Scientist: The target is a GntR family transcriptional regulator from a Verrucomicrobiota bacterium: MNREWNDTQPIYRQLRDRGVHMILDGVLKEGDPLPSVRNVAAEFRVNPLTVLKAYQQLVHEDLVEMRRGLGMFVKAGARALLLKGERQKFLN

The starting binder is a nanobody, numbered sequentially along its chain: QVQLVESGGGSVQPGGSLRLSCVVSGYYSSVDFMGWFRQVPGKGLEWVSGIDTSGDTRYYADSVKGRFTISQDNAKNTVYLQMNSLKPEDTAMYYCAAFYDDPSEGRMTFYWGKGTQVTVSS

The two are predicted to dock like this:
Amino acid sequence: MNREWNDTQPIYRQLRDRGVHMILDGVLKEGDPLPSVRNVAAEFRVNPLTVLKAYQQLVHEDLVEMRRGLGMFVKAGARALLLKGERQKFLN
Amino acid sequence: QVQLVESGGGSVQPGGSLRLSCVVSGYYSSVDFMGWFRQVPGKGLEWVSGIDTSGDTRYYADSVKGRFTISQDNAKNTVYLQMNSLKPEDTAMYYCAAFYDDPSEGRMTFYWGKGTQVTVSS
């Protein structure tokens, strides 16, 4: 099933947002590896580099860490960091 | 098993140019993506540029777009980063990364080298 993209934001940011929701919902748990870039790219019919860019954004935001020789993993404390950030946006 | 060796760093004045090289030994033919990231003291990691080795698609961070060019020479298992119009803000340790993506196993792996220092100052 194809999902339509929002035209007002870059695709990689929308993929990043999906990753954030998966962490918040517990679908991606702390310590879980991120899935294959090519699998995600095929599922959403996007360029693999777009998926990688979304992953790199999650690393930049301290939600995901790179482990040499292994891959990218959800950081301990990632869900807590997201919940703190969401609460701050609500209060402001 | 996989080793990456960065070279080409050094000291240059603002406005200067450097060309970084990254030689990959071992499993190069299976590399899906190559890229460069940098670490500035007091900041986190910043992905600077990347390339899909199979599709020749390239990515650049906004901070370097128009100034840096990533390229590859598959015959030499080498990725290059041409850095022009260098600024003091580009001072960092630059790391080359190889990304192995395995859709059938549903996983990916990263390797990166020890880095090469780039210093841009008067």

Colleague: Every structure and outcome here comes from a computed prediction, not a measurement.

Scientist: I need a binder at least as good as the starting sequence. Does the D102G variant clear that bar?

Colleague: No, it is predicted to fall short. Asp102 in the binder's CDR3 only grazes target Ser36, yet with glycine the complex cannot be modelled reliably. So faint a contact explains little; glycine may make the loop too flexible.

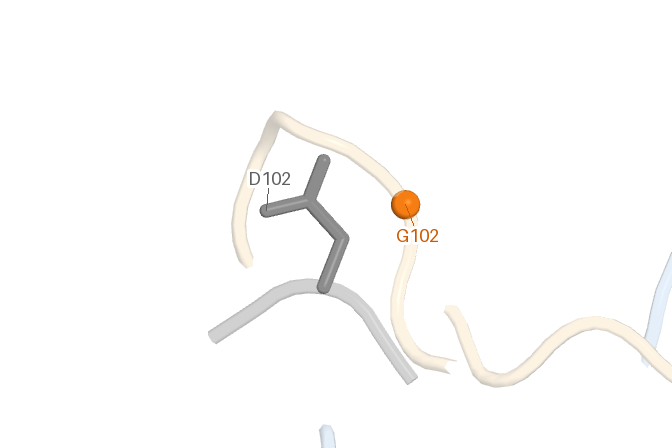
The D102G site, with no target residue near enough to draw; close-ups show old side chains in gray, new ones in orange and target residues in blue. Here and below, any dashes link polar atoms that lie close in one sampled model; only those that persist from model to model count as bonds in the text.

Scientist: Does D101S, next door, improve binding?

Colleague: No, predicted binding is far worse. Binder Asp101 rests against target Ser36, Val37 and Arg38, hydrogen bonding to Ser36 and to the backbone of Val37 and Arg38. The serine variant has no dependable placement. A carboxylate suits backbone NH groups, and a short, neutral serine probably cannot replace it.

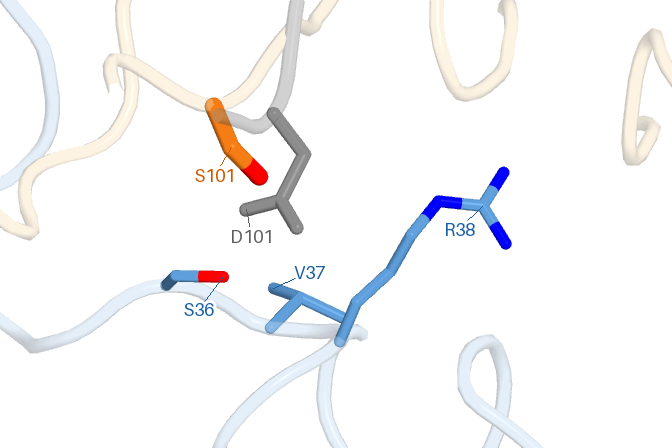
D101S laid onto the parent's pose, with target Ser36, Val37 and Arg38.

Scientist: Does the M108L variant lose or gain affinity?

Colleague: Neither, by prediction, so methionine stays. Met108 in CDR3 lies against target Leu34, Tyr55 and Met72. Leucine keeps Met72 and trades the others for Val37, suggesting that this hydrophobic patch accepts either shape.

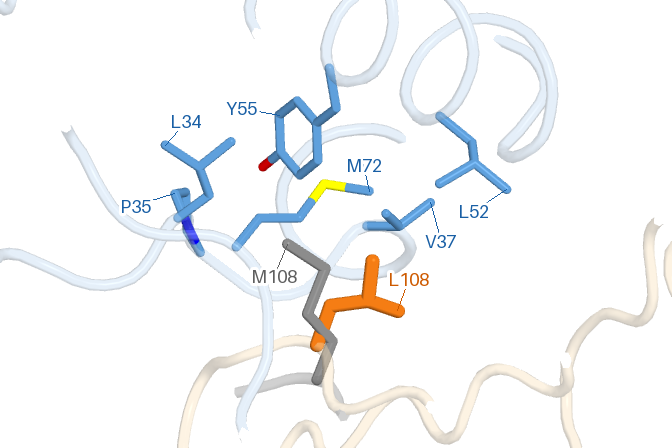
M108L among target Leu34, Val37, Tyr55 and Met72.

Scientist: How does G106N alter the way the binder recognises the target?

Colleague: Predicted recognition improves greatly, and G106N joins the parent sequence. Gly106 in CDR3 only brushes target Pro35, Ser36 and Asn39. Asparagine sits against Pro35 and hydrogen bonds to Asn39 and the Ser36 backbone, so its amide probably secures polar groups that glycine leaves unused. Elsewhere, binder Arg107 picks up target Pro33, while binder Phe33 lets go of target Leu52.

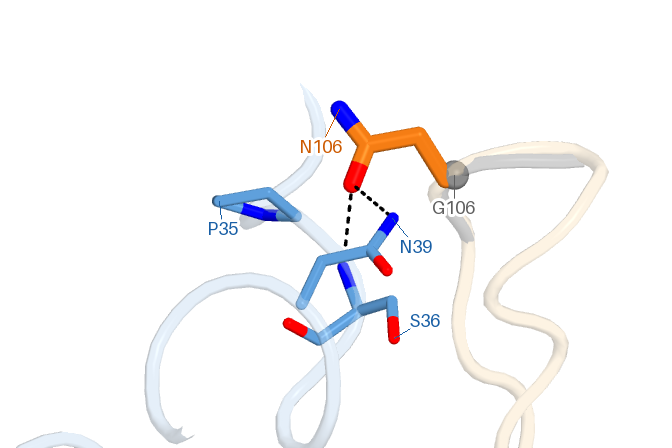
G106N beside target Pro35, Ser36 and Asn39.

Scientist: Is the N106E variant at least as good as this new parent sequence?

Colleague: No, it is predicted to fall far short. Glutamate loses asparagine's hydrogen bonds and its contact with target Pro35, merely skimming Ser36 and Asn39. Binder Pro103 also disengages from target Arg38 and Asn39, and binder Asp101 stops packing against Val37. The longer, charged side chain may displace the loop.

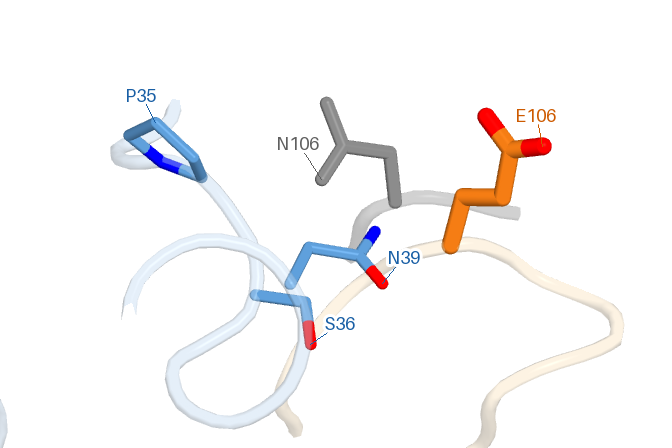
N106E with target Pro35, Ser36 and Asn39.

Scientist: Does N106S improve binding?

Colleague: No, it makes predicted binding much worse. Serine has only a backbone-to-backbone hydrogen bond with target Ser36, giving up Pro35 and Asn39, although binder Phe33 regains target Leu52. Polarity alone seems insufficient without asparagine's reach and amide group.

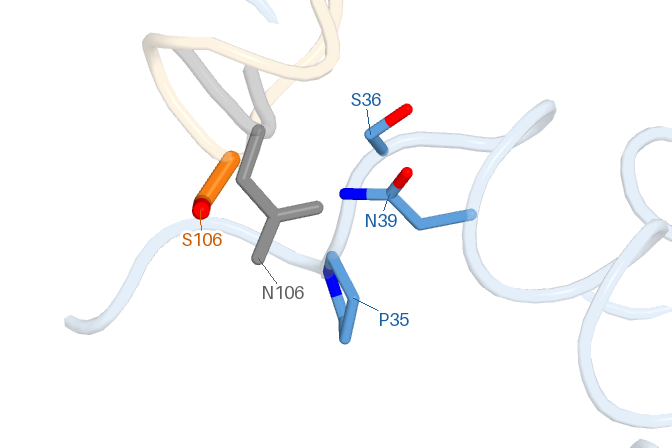
N106S next to target Pro35, Ser36 and Asn39.

Scientist: Does F110R lose or gain affinity relative to the parent sequence?

Colleague: It loses a great deal of predicted affinity. Phe110 in CDR3 lies over target Met66, Gly71 and Met72. Arginine keeps Met66 and the backbone hydrogen bond to target Gly69, but leaves Gly71 and Met72, and the contacts of binder Met108 rearrange. A charged group is probably a poor match for this nonpolar surface.

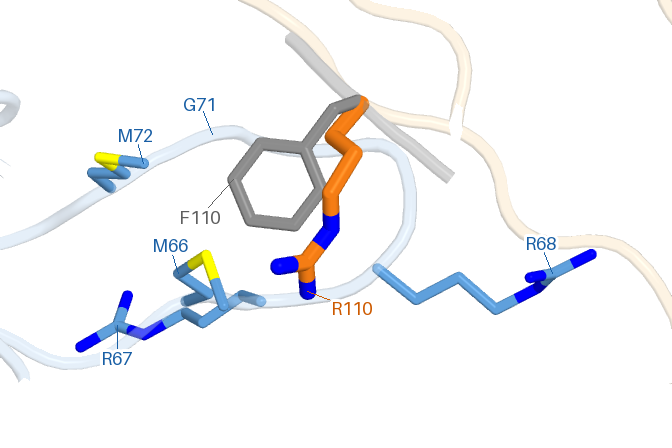
F110R with target Met66, Arg67, Arg68, Gly71 and Met72.

Scientist: What does D101L do to recognition?

Colleague: Modelled recognition worsens sharply, with no trustworthy binding arrangement. Leucine branches like aspartate, but its side chain cannot hydrogen bond to target Ser36 or the backbone of Val37 and Arg38. Filling the space is apparently not enough.

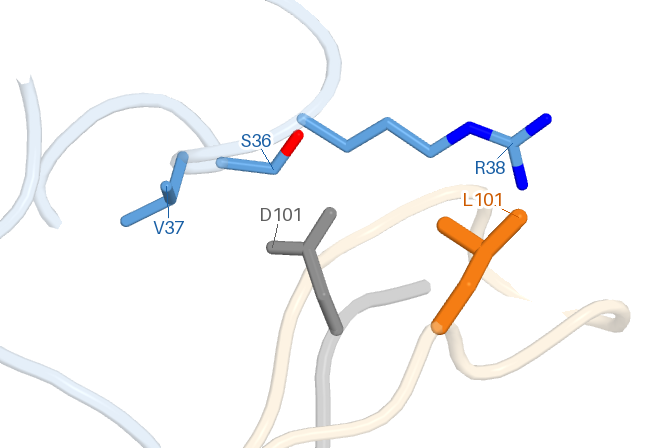
D101L with target Ser36, Val37 and Arg38.

Scientist: Does the P103H variant at least match the parent sequence?

Colleague: No, the prediction puts it behind. Pro103 in CDR3 leans on target Arg38, and its backbone hydrogen bonds to Asn39. Histidine keeps only that bond. Gains elsewhere, including a hydrogen bond from the backbone of binder Leu45 to target His60, do not compensate. Proline may supply both packing and a useful loop shape.

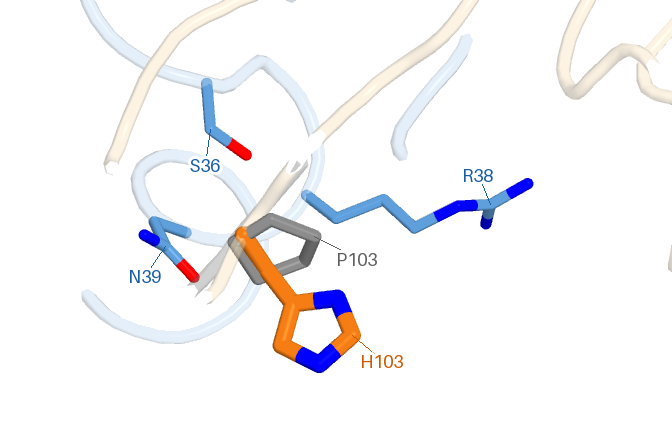
P103H near target Ser36, Arg38 and Asn39.

Scientist: Does D101G strengthen binding?

Colleague: No, binding is expected to be far weaker. Glycine removes the side chain that grips the target from Ser36 to Arg38, and no reliable complex emerges. With serine and leucine also failing, the carboxylate looks like an anchor.

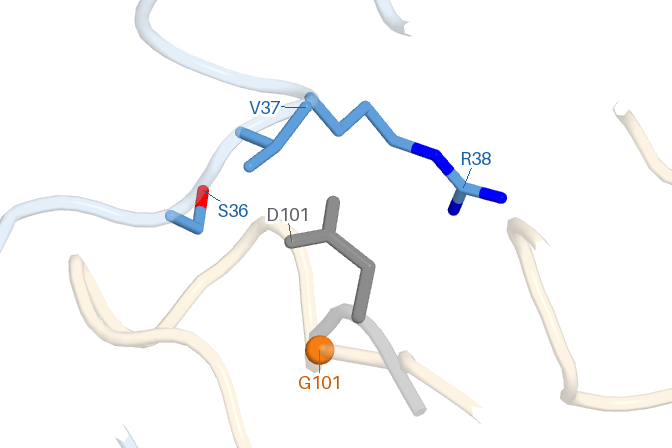
D101G beside target Ser36, Val37 and Arg38.

Scientist: Is affinity lost or gained with D56G?

Colleague: Neither is predicted, and the parent sequence stands. This CDR2 position makes no lasting contact with the target as aspartate or glycine, which probably explains its tolerance. Binder Phe33 recovers target Leu52 without evident benefit.

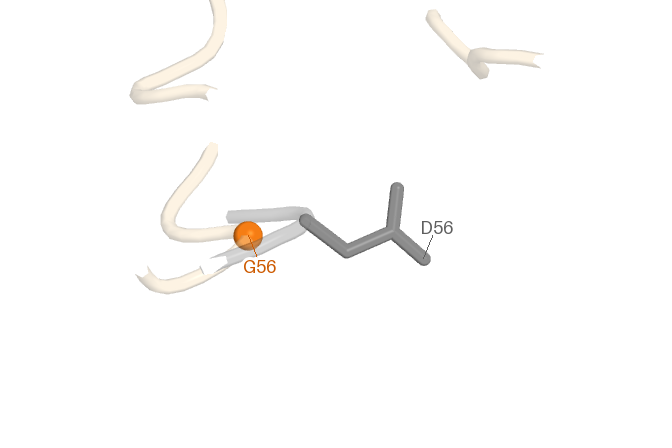
The D56G site, with no target residue close enough to show.

Scientist: How does F110M change recognition?

Colleague: Predicted recognition improves, so the parent sequence now carries F110M with G106N. Like phenylalanine, methionine covers target Met66, Gly71 and Met72 and keeps the backbone bond to Gly69. Binder Phe33 regains target Leu52 and binder Met108 loses target Tyr55, but both also happen with F110R. The contacts therefore leave the gain unexplained; a flexible nonpolar chain may simply fit more closely.

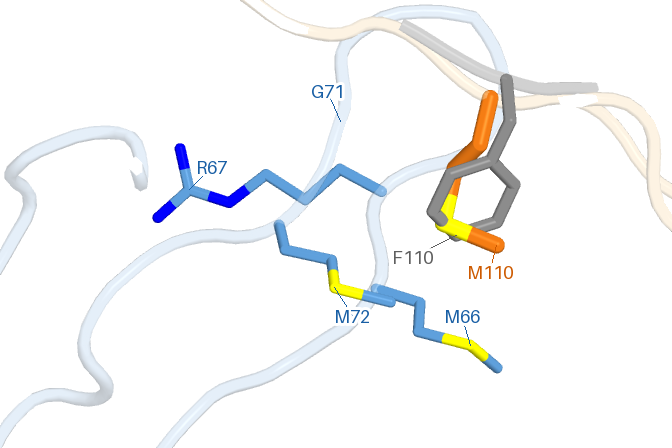
F110M against target Met66, Arg67, Gly71 and Met72.

Scientist: With that parent sequence as the bar, does D102P clear it?

Colleague: No, it is predicted to fall short. Proline, like aspartate, hardly reaches target Ser36. Binder Arg107 and Met108 gain contacts, but the neighbouring Asp101 stops packing against target Arg38. Since glycine and proline both do worse, Asp102 may support a backbone shape that positions the anchor.

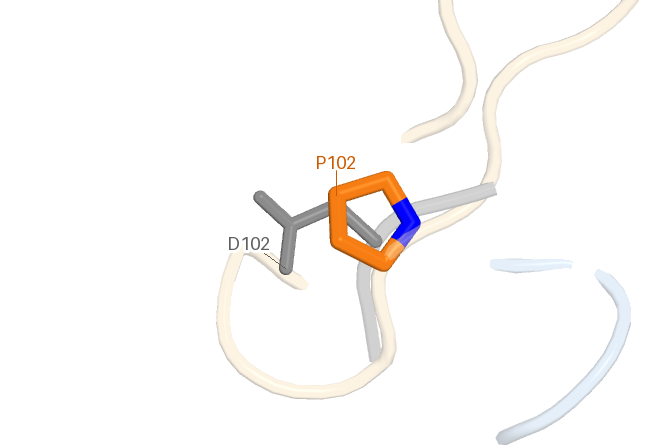
The D102P site, with no target residue within drawing distance.

Scientist: Does R58E improve binding?

Colleague: No, the mutation is computed to be roughly neutral and is not kept. Either residue at this CDR2 position only grazes target Leu49, so the charge reversal probably has little to act on. Shifts elsewhere, such as binder Arg107 bonding to the target's Leu70 backbone and binder Phe33 leaving Leu49, bring no net advantage.

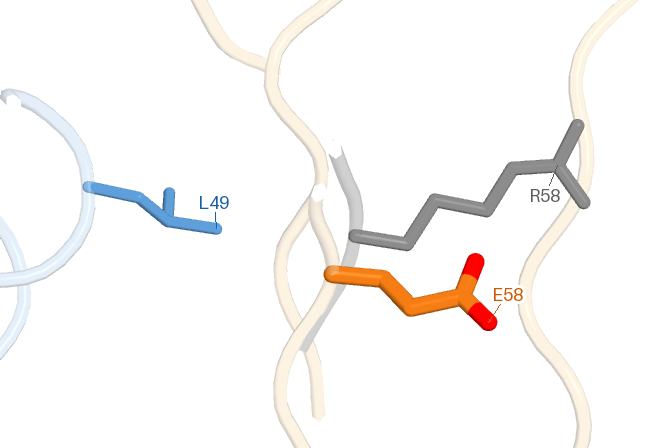
R58E near target Leu49.

Scientist: Does the F99Y variant lose or gain affinity?

Colleague: It gains predicted affinity and becomes the parent sequence. The ring at this CDR3 position still rests on target Leu52, and tyrosine adds a hydrogen bond to target Gln56, plausibly the source of the gain. The binder's framework contacts shift too: Trp47 meets target Leu52 and Lys53, while both it and Leu45 leave target Met66.

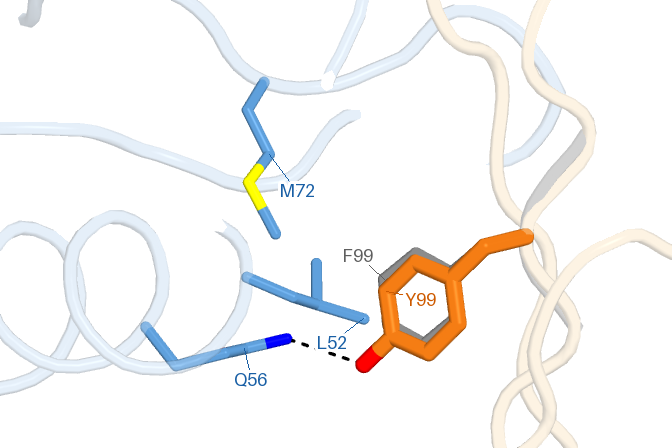
F99Y with target Leu52, Gln56 and Met72.

Scientist: How does T109P affect recognition?

Colleague: Predicted recognition becomes much worse. Thr109 in CDR3 sits against target Leu70, whereas proline only skims Gly69, Leu70 and Gly71. Besides losing that packing, proline restricts the backbone and removes its NH, which may stop this stretch from lying comfortably along the target.

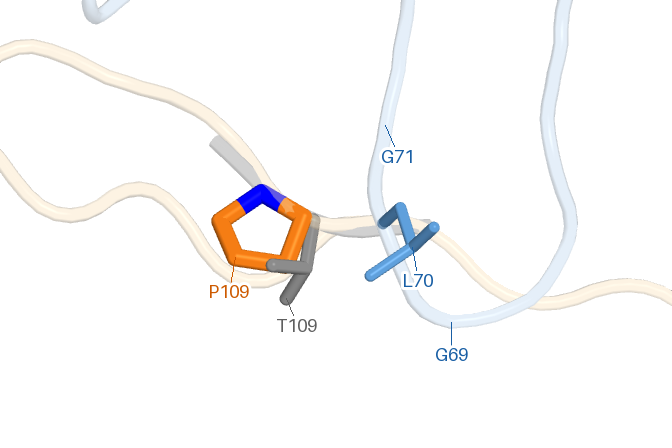
T109P alongside target Gly69, Leu70 and Gly71.

Scientist: Is Y99H at least as good as the parent sequence?

Colleague: No, it falls short in the prediction. Histidine preserves the contact with target Leu52 but loses the hydrogen bond to Gln56. Its smaller ring probably cannot place a polar group as far out as tyrosine's hydroxyl.

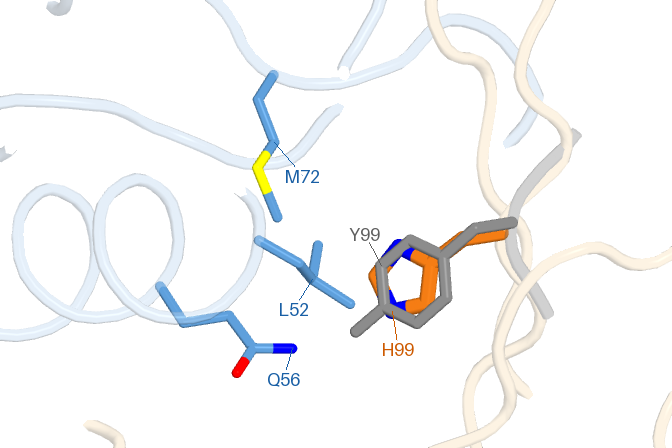
Y99H with target Leu52, Gln56 and Met72.

Scientist: Does Y59D improve binding?

Colleague: No, predicted binding is about the same, so tyrosine stays. Tyr59 in CDR2 lies against target Lys53. Aspartate instead forms a salt bridge with that lysine and contacts target Leu49. The backbone of binder Tyr60 also bonds to Lys53, while binder Trp47 loses target Leu52. The new polar contacts may only repay the lost aromatic packing and the cost of shedding water.

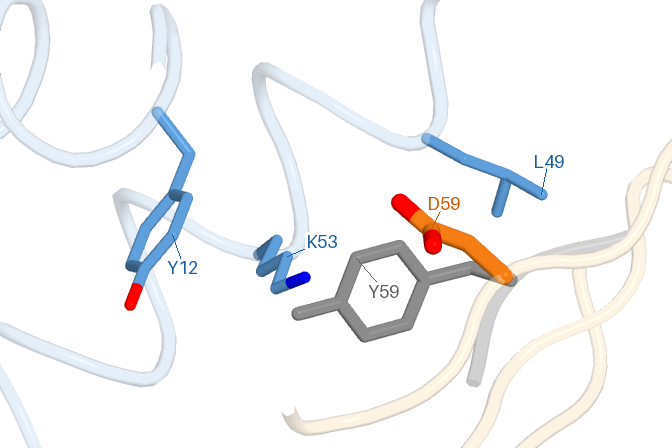
Y59D with target Tyr12, Leu49 and Lys53.

Scientist: Which design comes out best overall?

Colleague: The one carrying G106N, F110M and F99Y, which has a confidently modelled interface and is predicted to bind far better than the start: QVQLVESGGGSVQPGGSLRLSCVVSGYYSSVDFMGWFRQVPGKGLEWVSGIDTSGDTRYYADSVKGRFTISQDNAKNTVYLQMNSLKPEDTAMYYCAAYYDDPSENRMTMYWGKGTQVTVSS

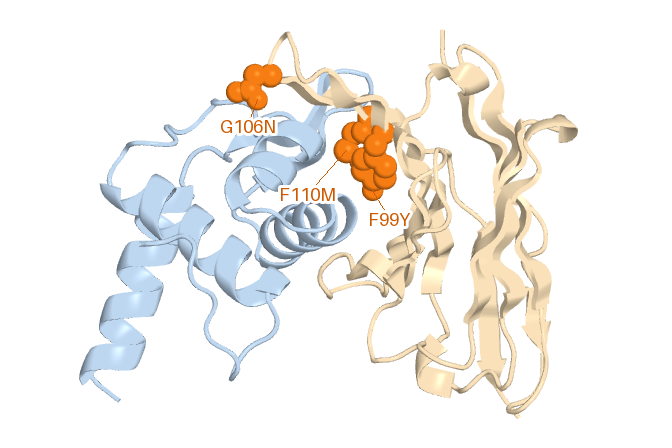
The whole final complex, with the target in pale blue, the binder in pale orange and the side chains from F99Y, G106N and F110M as orange spheres.

Scientist: What does this target want from a binder?

Colleague: The predictions favor a CDR3 that offers precise hydrogen bonding to the target's Pro35 to Asn39 segment, through a carboxylate at Asp101 and an amide at Asn106, with Pro103 against target Arg38. They favor nonpolar side chains around target Met66 and Met72: methionine over phenylalanine at binder position 110, and methionine or leucine at 108. At 99, they prefer a tyrosine that spans target Leu52 and Gln56. Binder Asp32 and Asp52 also form salt bridges with target Arg38, and binder Phe33, Trp47 and Trp112 provide aromatic packing, though no variant tests these.

The predictions argue against replacing Asp101, putting glutamate or serine at 106, arginine at 110, or histidine at 99 or 103. They also disfavor glycine or proline at 102 and proline at 109, probably because the loop's shape matters. The mutations at CDR2 positions 56, 58 and 59 make little predicted difference, even when one adds a salt bridge.